Student: The target is a nitrogen regulatory protein from Gammaproteobacteria.

Target sequence: MQLREVLTLDCTKSAVQCSSKKRALEIISEVAAQHTGQNATSLFQCMLSREKVGSTGIGNGIAIPHARMADNESAVAVLLQCEHPIDFDAIDNRPVDLLFALLVPEAQCKEHLQTLASMAERLKDKKVLKQLRSAHTDQELYNIMVVNEQDK

Starting minibinder: GVEAEARVVDRLFRRALRFVAEAPPAAVEESALFIRDFIAIWLLLMIHRNQGDRDGMRRGVRIIRDFLRESAKTDPVARDLYRAFRAN

The predicted pose of the binder on its target:
Amino acid sequence: MQLREVLTLDCTKSAVQCSSKKRALEIISEVAAQHTGQNATSLFQCMLSREKVGSTGIGNGIAIPHARMADNESAVAVLLQCEHPIDFDAIDNRPVDLLFALLVPEAQCKEHLQTLASMAERLKDKKVLKQLRSAHTDQELYNIMVVNEQDK
Amino acid sequence: GVEAEARVVDRLFRRALRFVAEAPPAAVEESALFIRDFIAIWLLLMIHRNQGDRDGMRRGVRIIRDFLRESAKTDPVARDLYRAFRAN
């Protein structure tokens, strides 16, 4: 499953103003709800419940929040680039400014692990991370993650 | 050294992806949480490696070793990867 199949421009937000983990998860939920028609409060509670088991802040300013989508047949990703880094209890104790959320239908576990791995492969490239952090528009973020993926 | 250990972890990541691609969906679902968390910790390690951050790499390898050891108690994919990790 390619990243362009799950990440859309409508779910890619640059220079997001938020000051807390809770607010970031709320924004992700609202963006996903507008795109999928799912209930924003339900998505938020699912992501918050997962976050309480252990932070999805994986280090180097990156978090990968996730929730299960009970009735959605297709995975959706939400990318947020925060204007200012926020405390996320990440495993390296650094604040987070890039959030890559995956909203996963229960029945599509295999495809979502493949998508997560594809995202992770992209994000290990420090040139990509620098570009994402310097982006000023939603379209720039989207192009870096989806369009420029084809350039290797 | 830590570079050699990072290369081992990268090979384990490829092994996990092959499992995801080739195994029956039910088996993948059983190990999904482990695999998801492993991908995340692998990414942290690879970022440190690409930045040349040896202290970060050492922390990352320790985190991955401990994660594999604990996960191996309950997850068969984790058990397989931990055994392969120790063999190197």

All structures here are computed, so every effect on binding is a prediction, not a measurement.

How does a candidate with the binder substitutions Leu43Phe and Gln51Arg compare with the start?

Tutor: It is inferior by the score, so the start remains the parent sequence, the best design so far. Leu43, on the binder's second helix, nestles among target Ile58, Ala120, Leu123 and Lys124. Phenylalanine also reaches target Ile62, but binder Leu44 and Met46 lose some packing, perhaps because the ring crowds the site. Arg51 hydrogen-bonds to target Asn60, which glutamine only grazes, yet brings its positive charge near target Arg94.

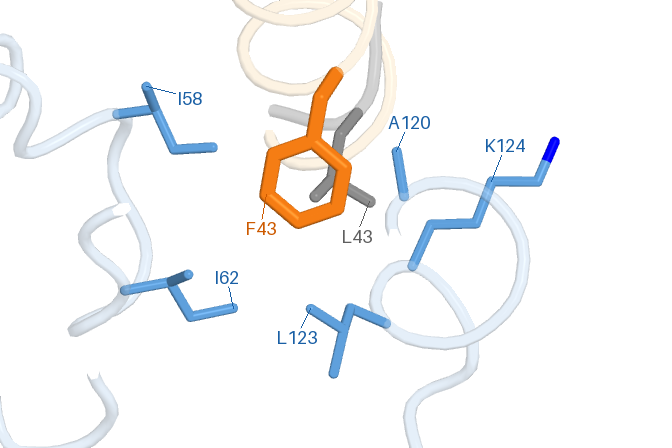
Leu43Phe, with the old side chain gray, the new one orange, and target Ile58, Ile62, Ala120, Leu123 and Lys124 blue. These views use one predicted model apiece and draw its polar contacts as dashes; the text goes by what most predictions agree on, which may be fewer bonds.

Student: What about Val20Tyr with Val28Trp?

Tutor: The modelled interface deteriorates sharply. Both binder valines rest against target Lys110, and Val20 also meets target Leu113 and Gln114. The candidate cannot be placed reliably on the target, so its contacts are unknown, but two large aromatics may not fit where compact side chains sit.

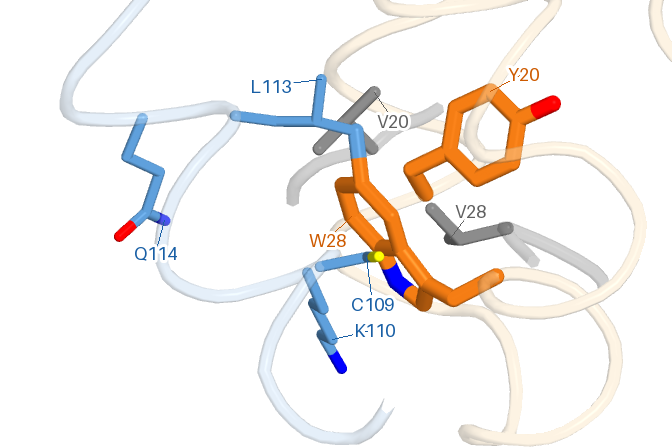
Val20Tyr and Val28Trp beside target Cys109, Lys110, Leu113 and Gln114.

Student: How do Arg14Asn and Trp42Phe fare?

Tutor: They are expected to hurt greatly. Binder Arg14 forms a salt bridge with target Glu121, while Trp42 covers target Ala120, Glu121 and Lys124. No dependable bound structure emerges. Asparagine removes the charge and phenylalanine shrinks the ring, and either could be responsible.

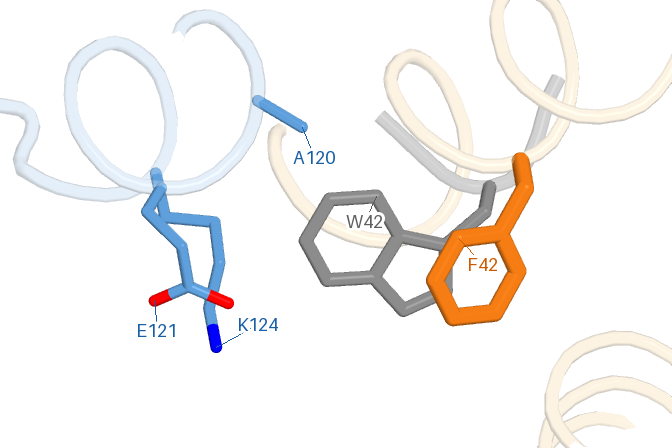
Trp42Phe with target Ala120, Glu121 and Lys124.

Student: And Leu17Phe with Glu22Gln, both on the first helix?

Tutor: That candidate is inferior by the score. Leu17 contacts target Ala117, and phenylalanine adds target Gln114. Binder position 22 only brushes target Lys110 either way. The contacts don't explain the decline.

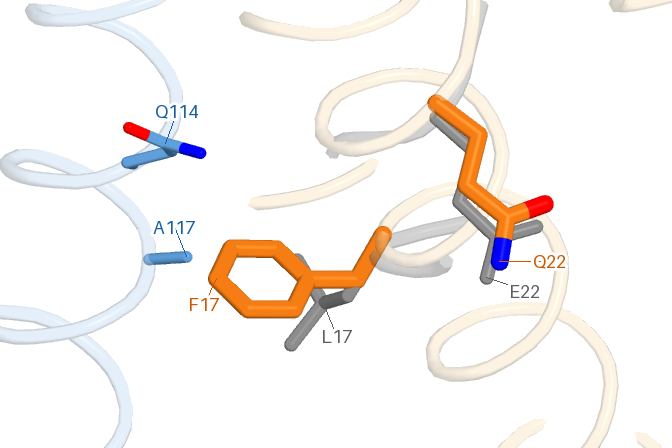
Leu17Phe and Glu22Gln, shown with target Gln114 and Ala117.

Student: What happens with Phe13Asn and Ile63Lys?

Tutor: The modelled interface deteriorates badly. In the parent sequence, Phe13 leans on target Glu121, and Ile63, on the binder's third helix, just reaches target Ile91. The candidate's placement is uncertain. Both substitutions trade hydrophobic side chains for polar ones, which might disturb the binder's own packing as well as the interface.

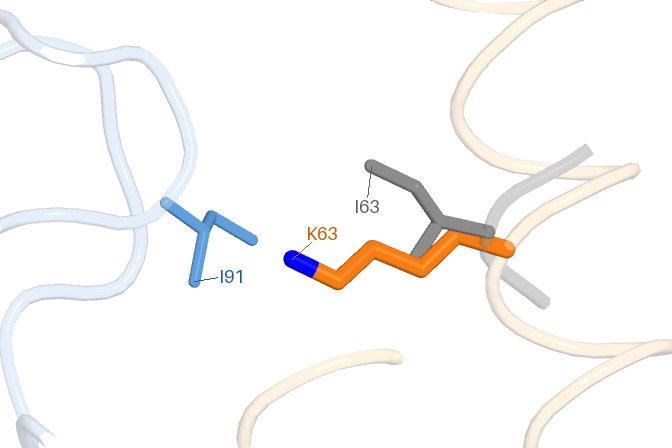
Ile63Lys near target Ile91, superimposed on the parent's pose.

Student: Suppose the candidate carries Val20Asp and Leu43Val.

Tutor: Then it is far inferior by the score, with no trustworthy binding arrangement. Aspartate would put a charge where Val20 touches the target's hydrophobic Leu113. Valine is shorter than Leu43 and less suited to helices, so it may fall short of target Ile58 and Leu123. The two effects can't be separated.

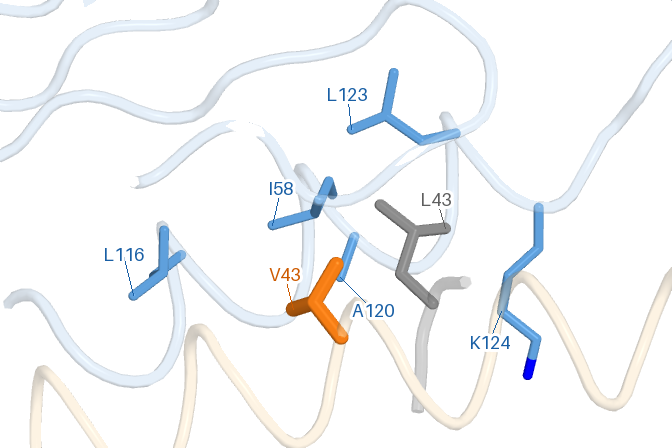
Leu43Val amid target Ile58, Leu116, Ala120, Leu123 and Lys124.

Student: What do Phe13Tyr and Asn50Glu do?

Tutor: They leave the score about level, and the parent sequence stays. Tyr13 keeps the ring against target Glu121 and adds a hydrogen bond to it. Glu50 gives up asparagine's hydrogen bond to the backbone of target Lys124, lying instead against target Lys126 and near the like-charged Asp125. A gain and a loss may cancel.

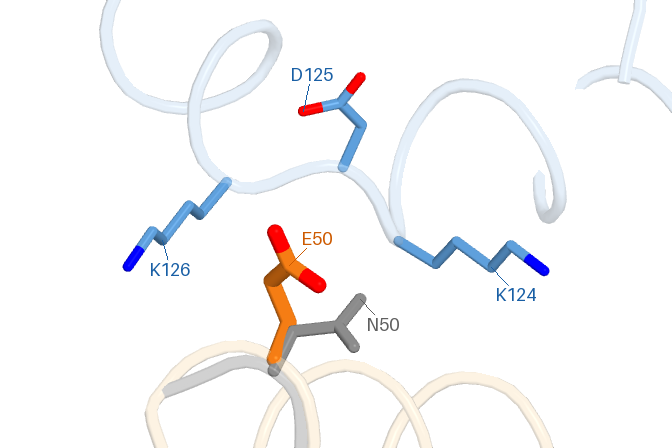
Asn50Glu alongside target Lys124, Asp125 and Lys126.

Student: How about Ala21Met with Ala32Pro?

Tutor: That pair is expected to hurt severely. Binder Ala21 lightly touches target Lys110 and Gln114, as Ala32 does target Cys109 and Leu113. The new complex is too uncertain to read. Proline lacks the backbone hydrogen a helix needs and may distort the second helix, though methionine's bulk could also contribute.

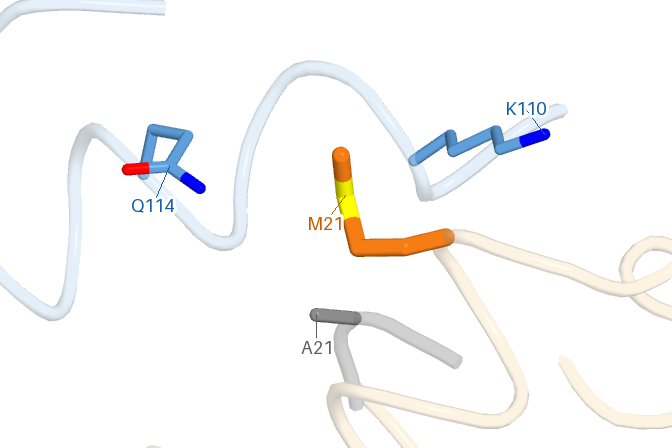
Ala21Met next to target Lys110 and Gln114.

Student: And Ala40Gly with Asn50Ser?

Tutor: The modelled interface improves, and this candidate becomes the parent sequence. Ala40 presses on target Ile58, whereas glycine hardly reaches it. At binder position 50, the hydrogen bond to the target backbone moves from Lys124 to Lys126. Less bulk may let the second helix settle better, or the short serine may suit that backbone, but neither substitution can take sole credit.

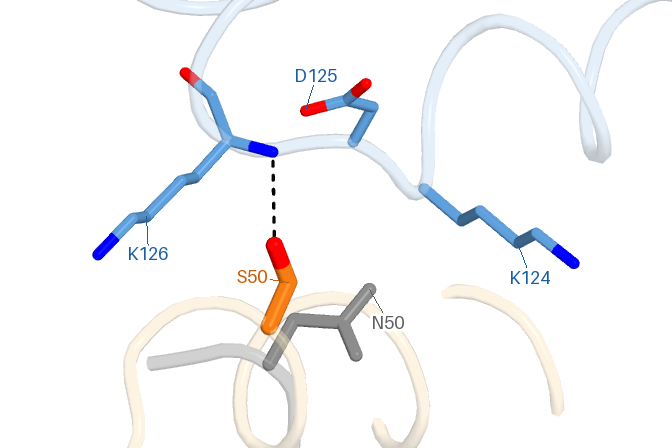
Asn50Ser with target Lys124, Asp125 and Lys126.

Student: What does Trp42Phe do by itself on this new parent sequence?

Tutor: It makes the candidate far inferior by the score, without a credible docked structure. Tryptophan's broad double ring spans target Ala120, Glu121 and Lys124, and phenylalanine probably covers too little of that helix. This substitution could therefore account for the earlier result with Arg14Asn, leaving the importance of binder Arg14 unsettled.

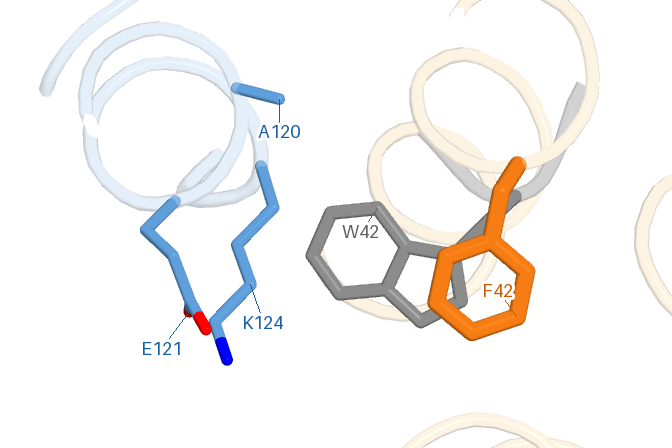
Trp42Phe overlaid on the parent's pose, with target Ala120, Glu121 and Lys124.

Student: What follows from Phe13His and Ile35Met?

Tutor: A large deterioration of the modelled interface. In this parent sequence, Phe13 only skims target Ala117 and Glu121, while binder Ile35 sits against target Leu113. There are no reliable new contacts to compare. Histidine is more polar and methionine more flexible than the residues they replace, so either might loosen hydrophobic packing.

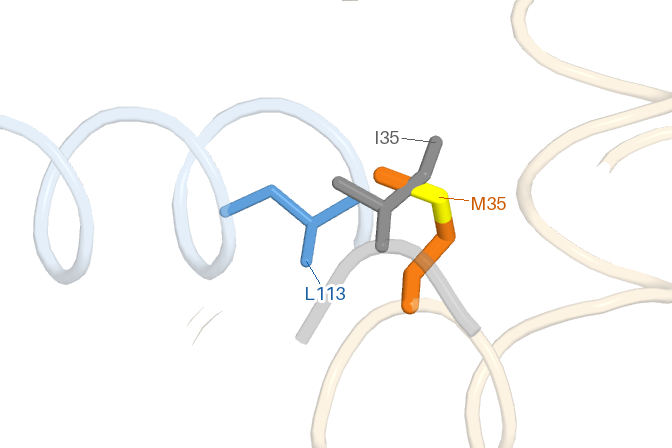
Ile35Met by target Leu113, laid onto the parent's pose.

Student: How does Gly40Glu with Ser50Arg compare?

Tutor: It is much inferior by the score. Glu40 gains a salt bridge with target Arg50 and packs against target Ile58. However, the binder's new Arg50 loses serine's hydrogen bond to the backbone of target Lys126, and binder Pro25, Leu44 and Ile47 all lose packing. The longer side chains may shift the helix, costing more than the salt bridge returns.

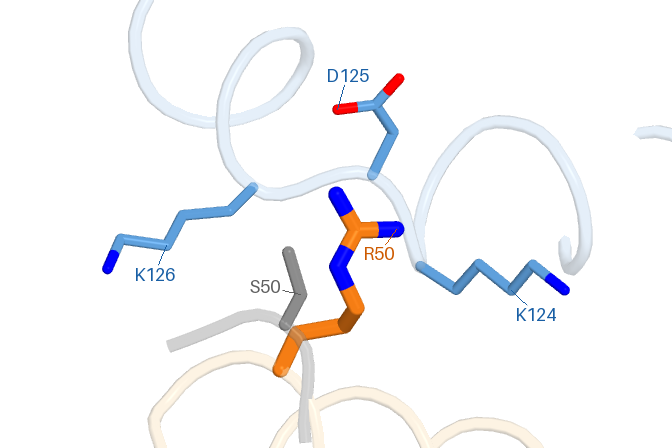
Binder Ser50Arg near target Lys124, Asp125 and Lys126.

Student: What about two tyrosines, Val20Tyr and Gln51Tyr?

Tutor: They are expected to hurt a great deal, and no convincing complex is predicted. Binder Val20 contacts target Leu113, while Gln51 lies at the fringe of target Asn60 and Lys126. Every candidate replacing Val20 fares very poorly, suggesting a need for a compact hydrophobic residue, although each carries another substitution too.

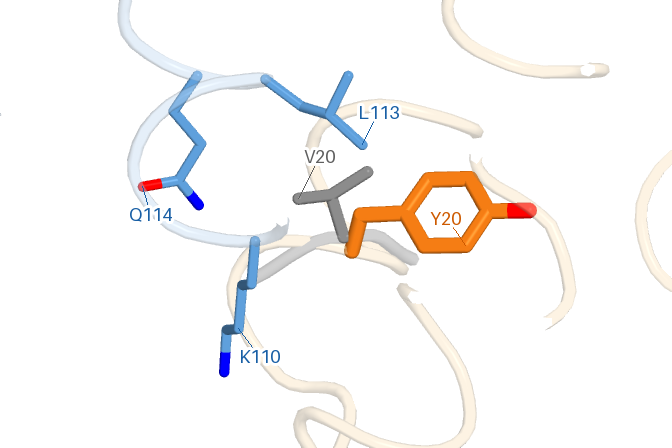
Val20Tyr among target Lys110, Leu113 and Gln114.

Student: And Ala23Tyr with Ser50Asp?

Tutor: The modelled interface deteriorates. Tyr23, in a binder loop, keeps the backbone hydrogen bond to target Lys110, and Asp50 still bonds to the backbone of target Lys126. Elsewhere, binder Ile63 gains contact with target Ile91, but binder Ile47 loses target Lys124, and binder Glu29 approaches the like-charged target Glu106. Those indirect losses may outweigh the gain.

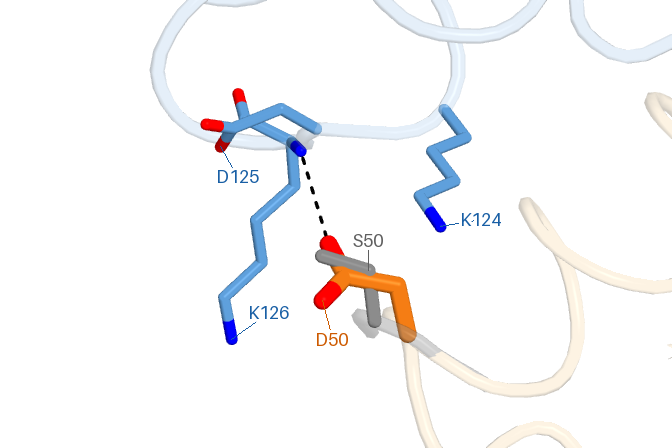
Ser50Asp beside target Lys124, Asp125 and Lys126.

Student: What is the effect of Gly40Leu alone?

Tutor: It is expected to hurt. Glycine scarcely touches target Ile58, whereas leucine reaches target Ile64 and Leu116. Yet binder Ala23 and Pro25 lose their hold on target Lys110, and binder Leu44 parts from target Gly59. As with glutamate here, bulk seems to make local contacts at the expense of the wider fit.

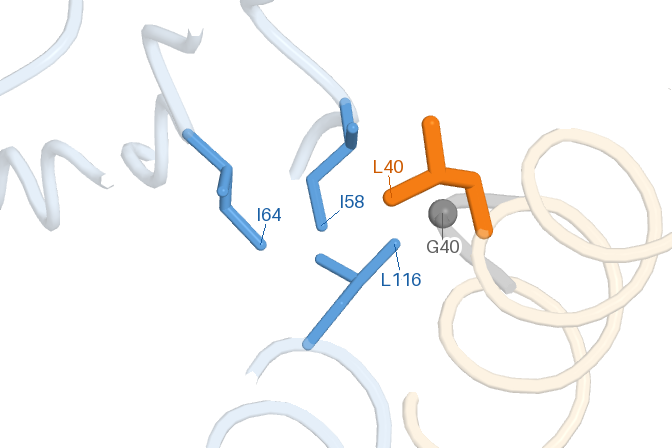
Gly40Leu with target Ile58, Ile64 and Leu116.

Student: How do Leu17Met and Gly60Thr fare?

Tutor: This candidate is superior by the score, so both enter the parent sequence. Met17 keeps leucine's contact with target Ala117 and adds target Gln114, while binder Phe13 now settles against that same alanine. Phenylalanine at position 17 reaches the same residues in an inferior candidate, so any benefit may come from methionine's flexible shape. Binder position 60 makes no lasting target contact either way, though replacing glycine could steady the third helix. Either substitution may be responsible.

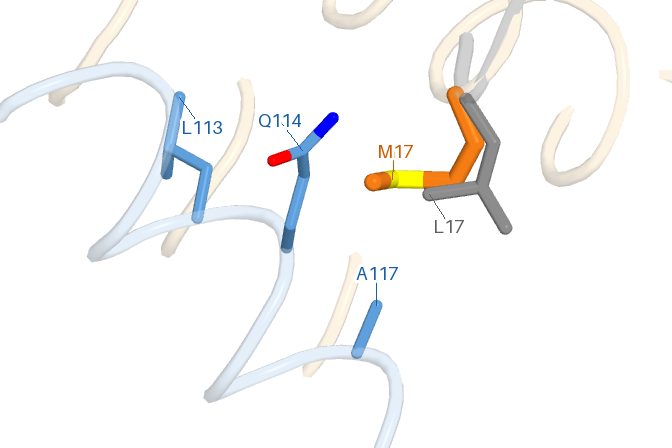
Leu17Met facing target Leu113, Gln114 and Ala117.

Student: What happens with Val28Asp and Ile47Met?

Tutor: The modelled interface deteriorates steeply. Asp28 loses valine's contact with target Lys110, and binder Val20, Ala23 and Pro25 also let go of that lysine. An opposite charge might look attractive, but lysine's long hydrocarbon stem appears to favor nonpolar company here. Meanwhile, Met47 keeps target Asn60 but exchanges target Lys124 and Leu129 for Ile62, which may also be costly.

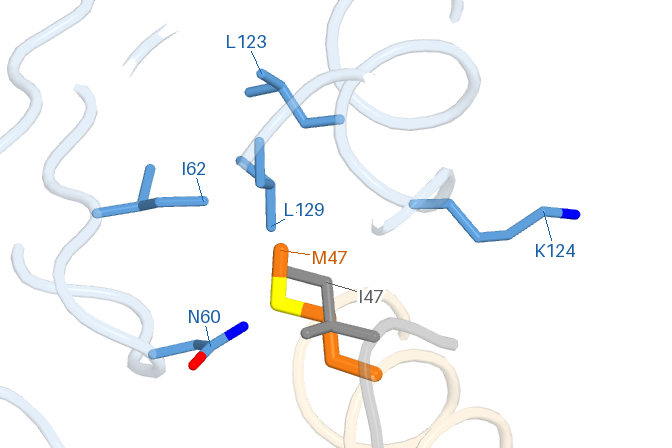
Ile47Met among target Asn60, Ile62, Leu123, Lys124 and Leu129.

Student: And the charge reversal Arg36Glu?

Tutor: It is expected to help, and it is carried forward. Arg36, on the binder's second helix, sits close to the likewise positive target Arg50. Glutamate forms a salt bridge there instead. It retains the hydrogen bond to target His66 and the packing against target His66 and Leu116, and adds a hydrogen bond to target His112. Binder Leu33 and Leu44 also gain contacts with target Arg50 and Ile58, respectively. Since this is the only substitution, it earns the credit, probably by turning repulsion into attraction.

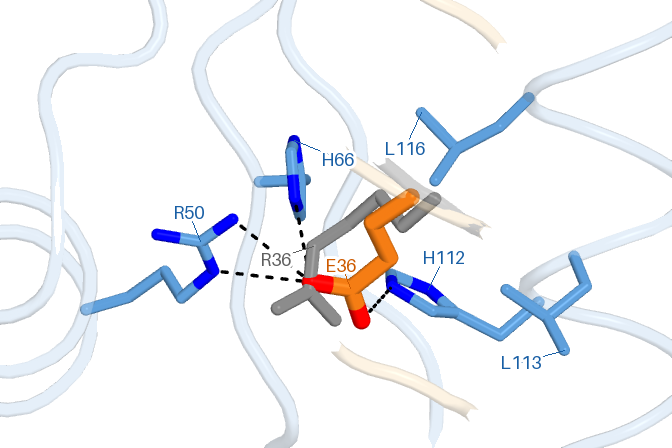
Arg36Glu with target Arg50, His66, His112, Leu113 and Leu116.

Student: Which candidate is best overall?

Tutor: The one combining Leu17Met, Arg36Glu, Ala40Gly, Asn50Ser and Gly60Thr, which is far superior to the start by the score.

Its sequence: GVEAEARVVDRLFRRAMRFVAEAPPAAVEESALFIEDFIGIWLLLMIHRSQGDRDGMRRTVRIIRDFLRESAKTDPVARDLYRAFRAN

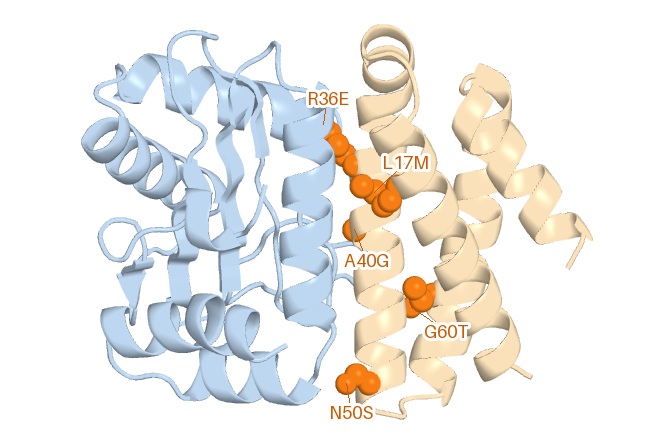
The whole final complex, with the target pale blue, the binder pale orange, and side chains that differ from the start as orange spheres.

Student: So what does this target want from a binder?

Tutor: The predictions favor a closely fitted, largely hydrophobic second helix. Binder Trp42 supplies a broad ring over target Ala120, Glu121 and Lys124, with the aliphatic Ile35, Leu43 and Ile47 along the same helix. They favor an acidic residue at binder position 36, facing target Arg50 and the nearby histidines, and minimal bulk at 40.

With less certainty, because the evidence comes from paired substitutions, they favor compact nonpolar residues at binder positions 20 and 28 around target Lys110, phenylalanine or tyrosine at 13, flexible methionine at 17, and a small hydrogen-bonding serine at 50.

They disfavor a smaller ring at 42, a positive charge at 36 and large side chains at 40, and probably also aromatics or aspartate at 20 and 28, and proline at 32. An added contact is no guarantee of better predicted binding when it disturbs those already in place.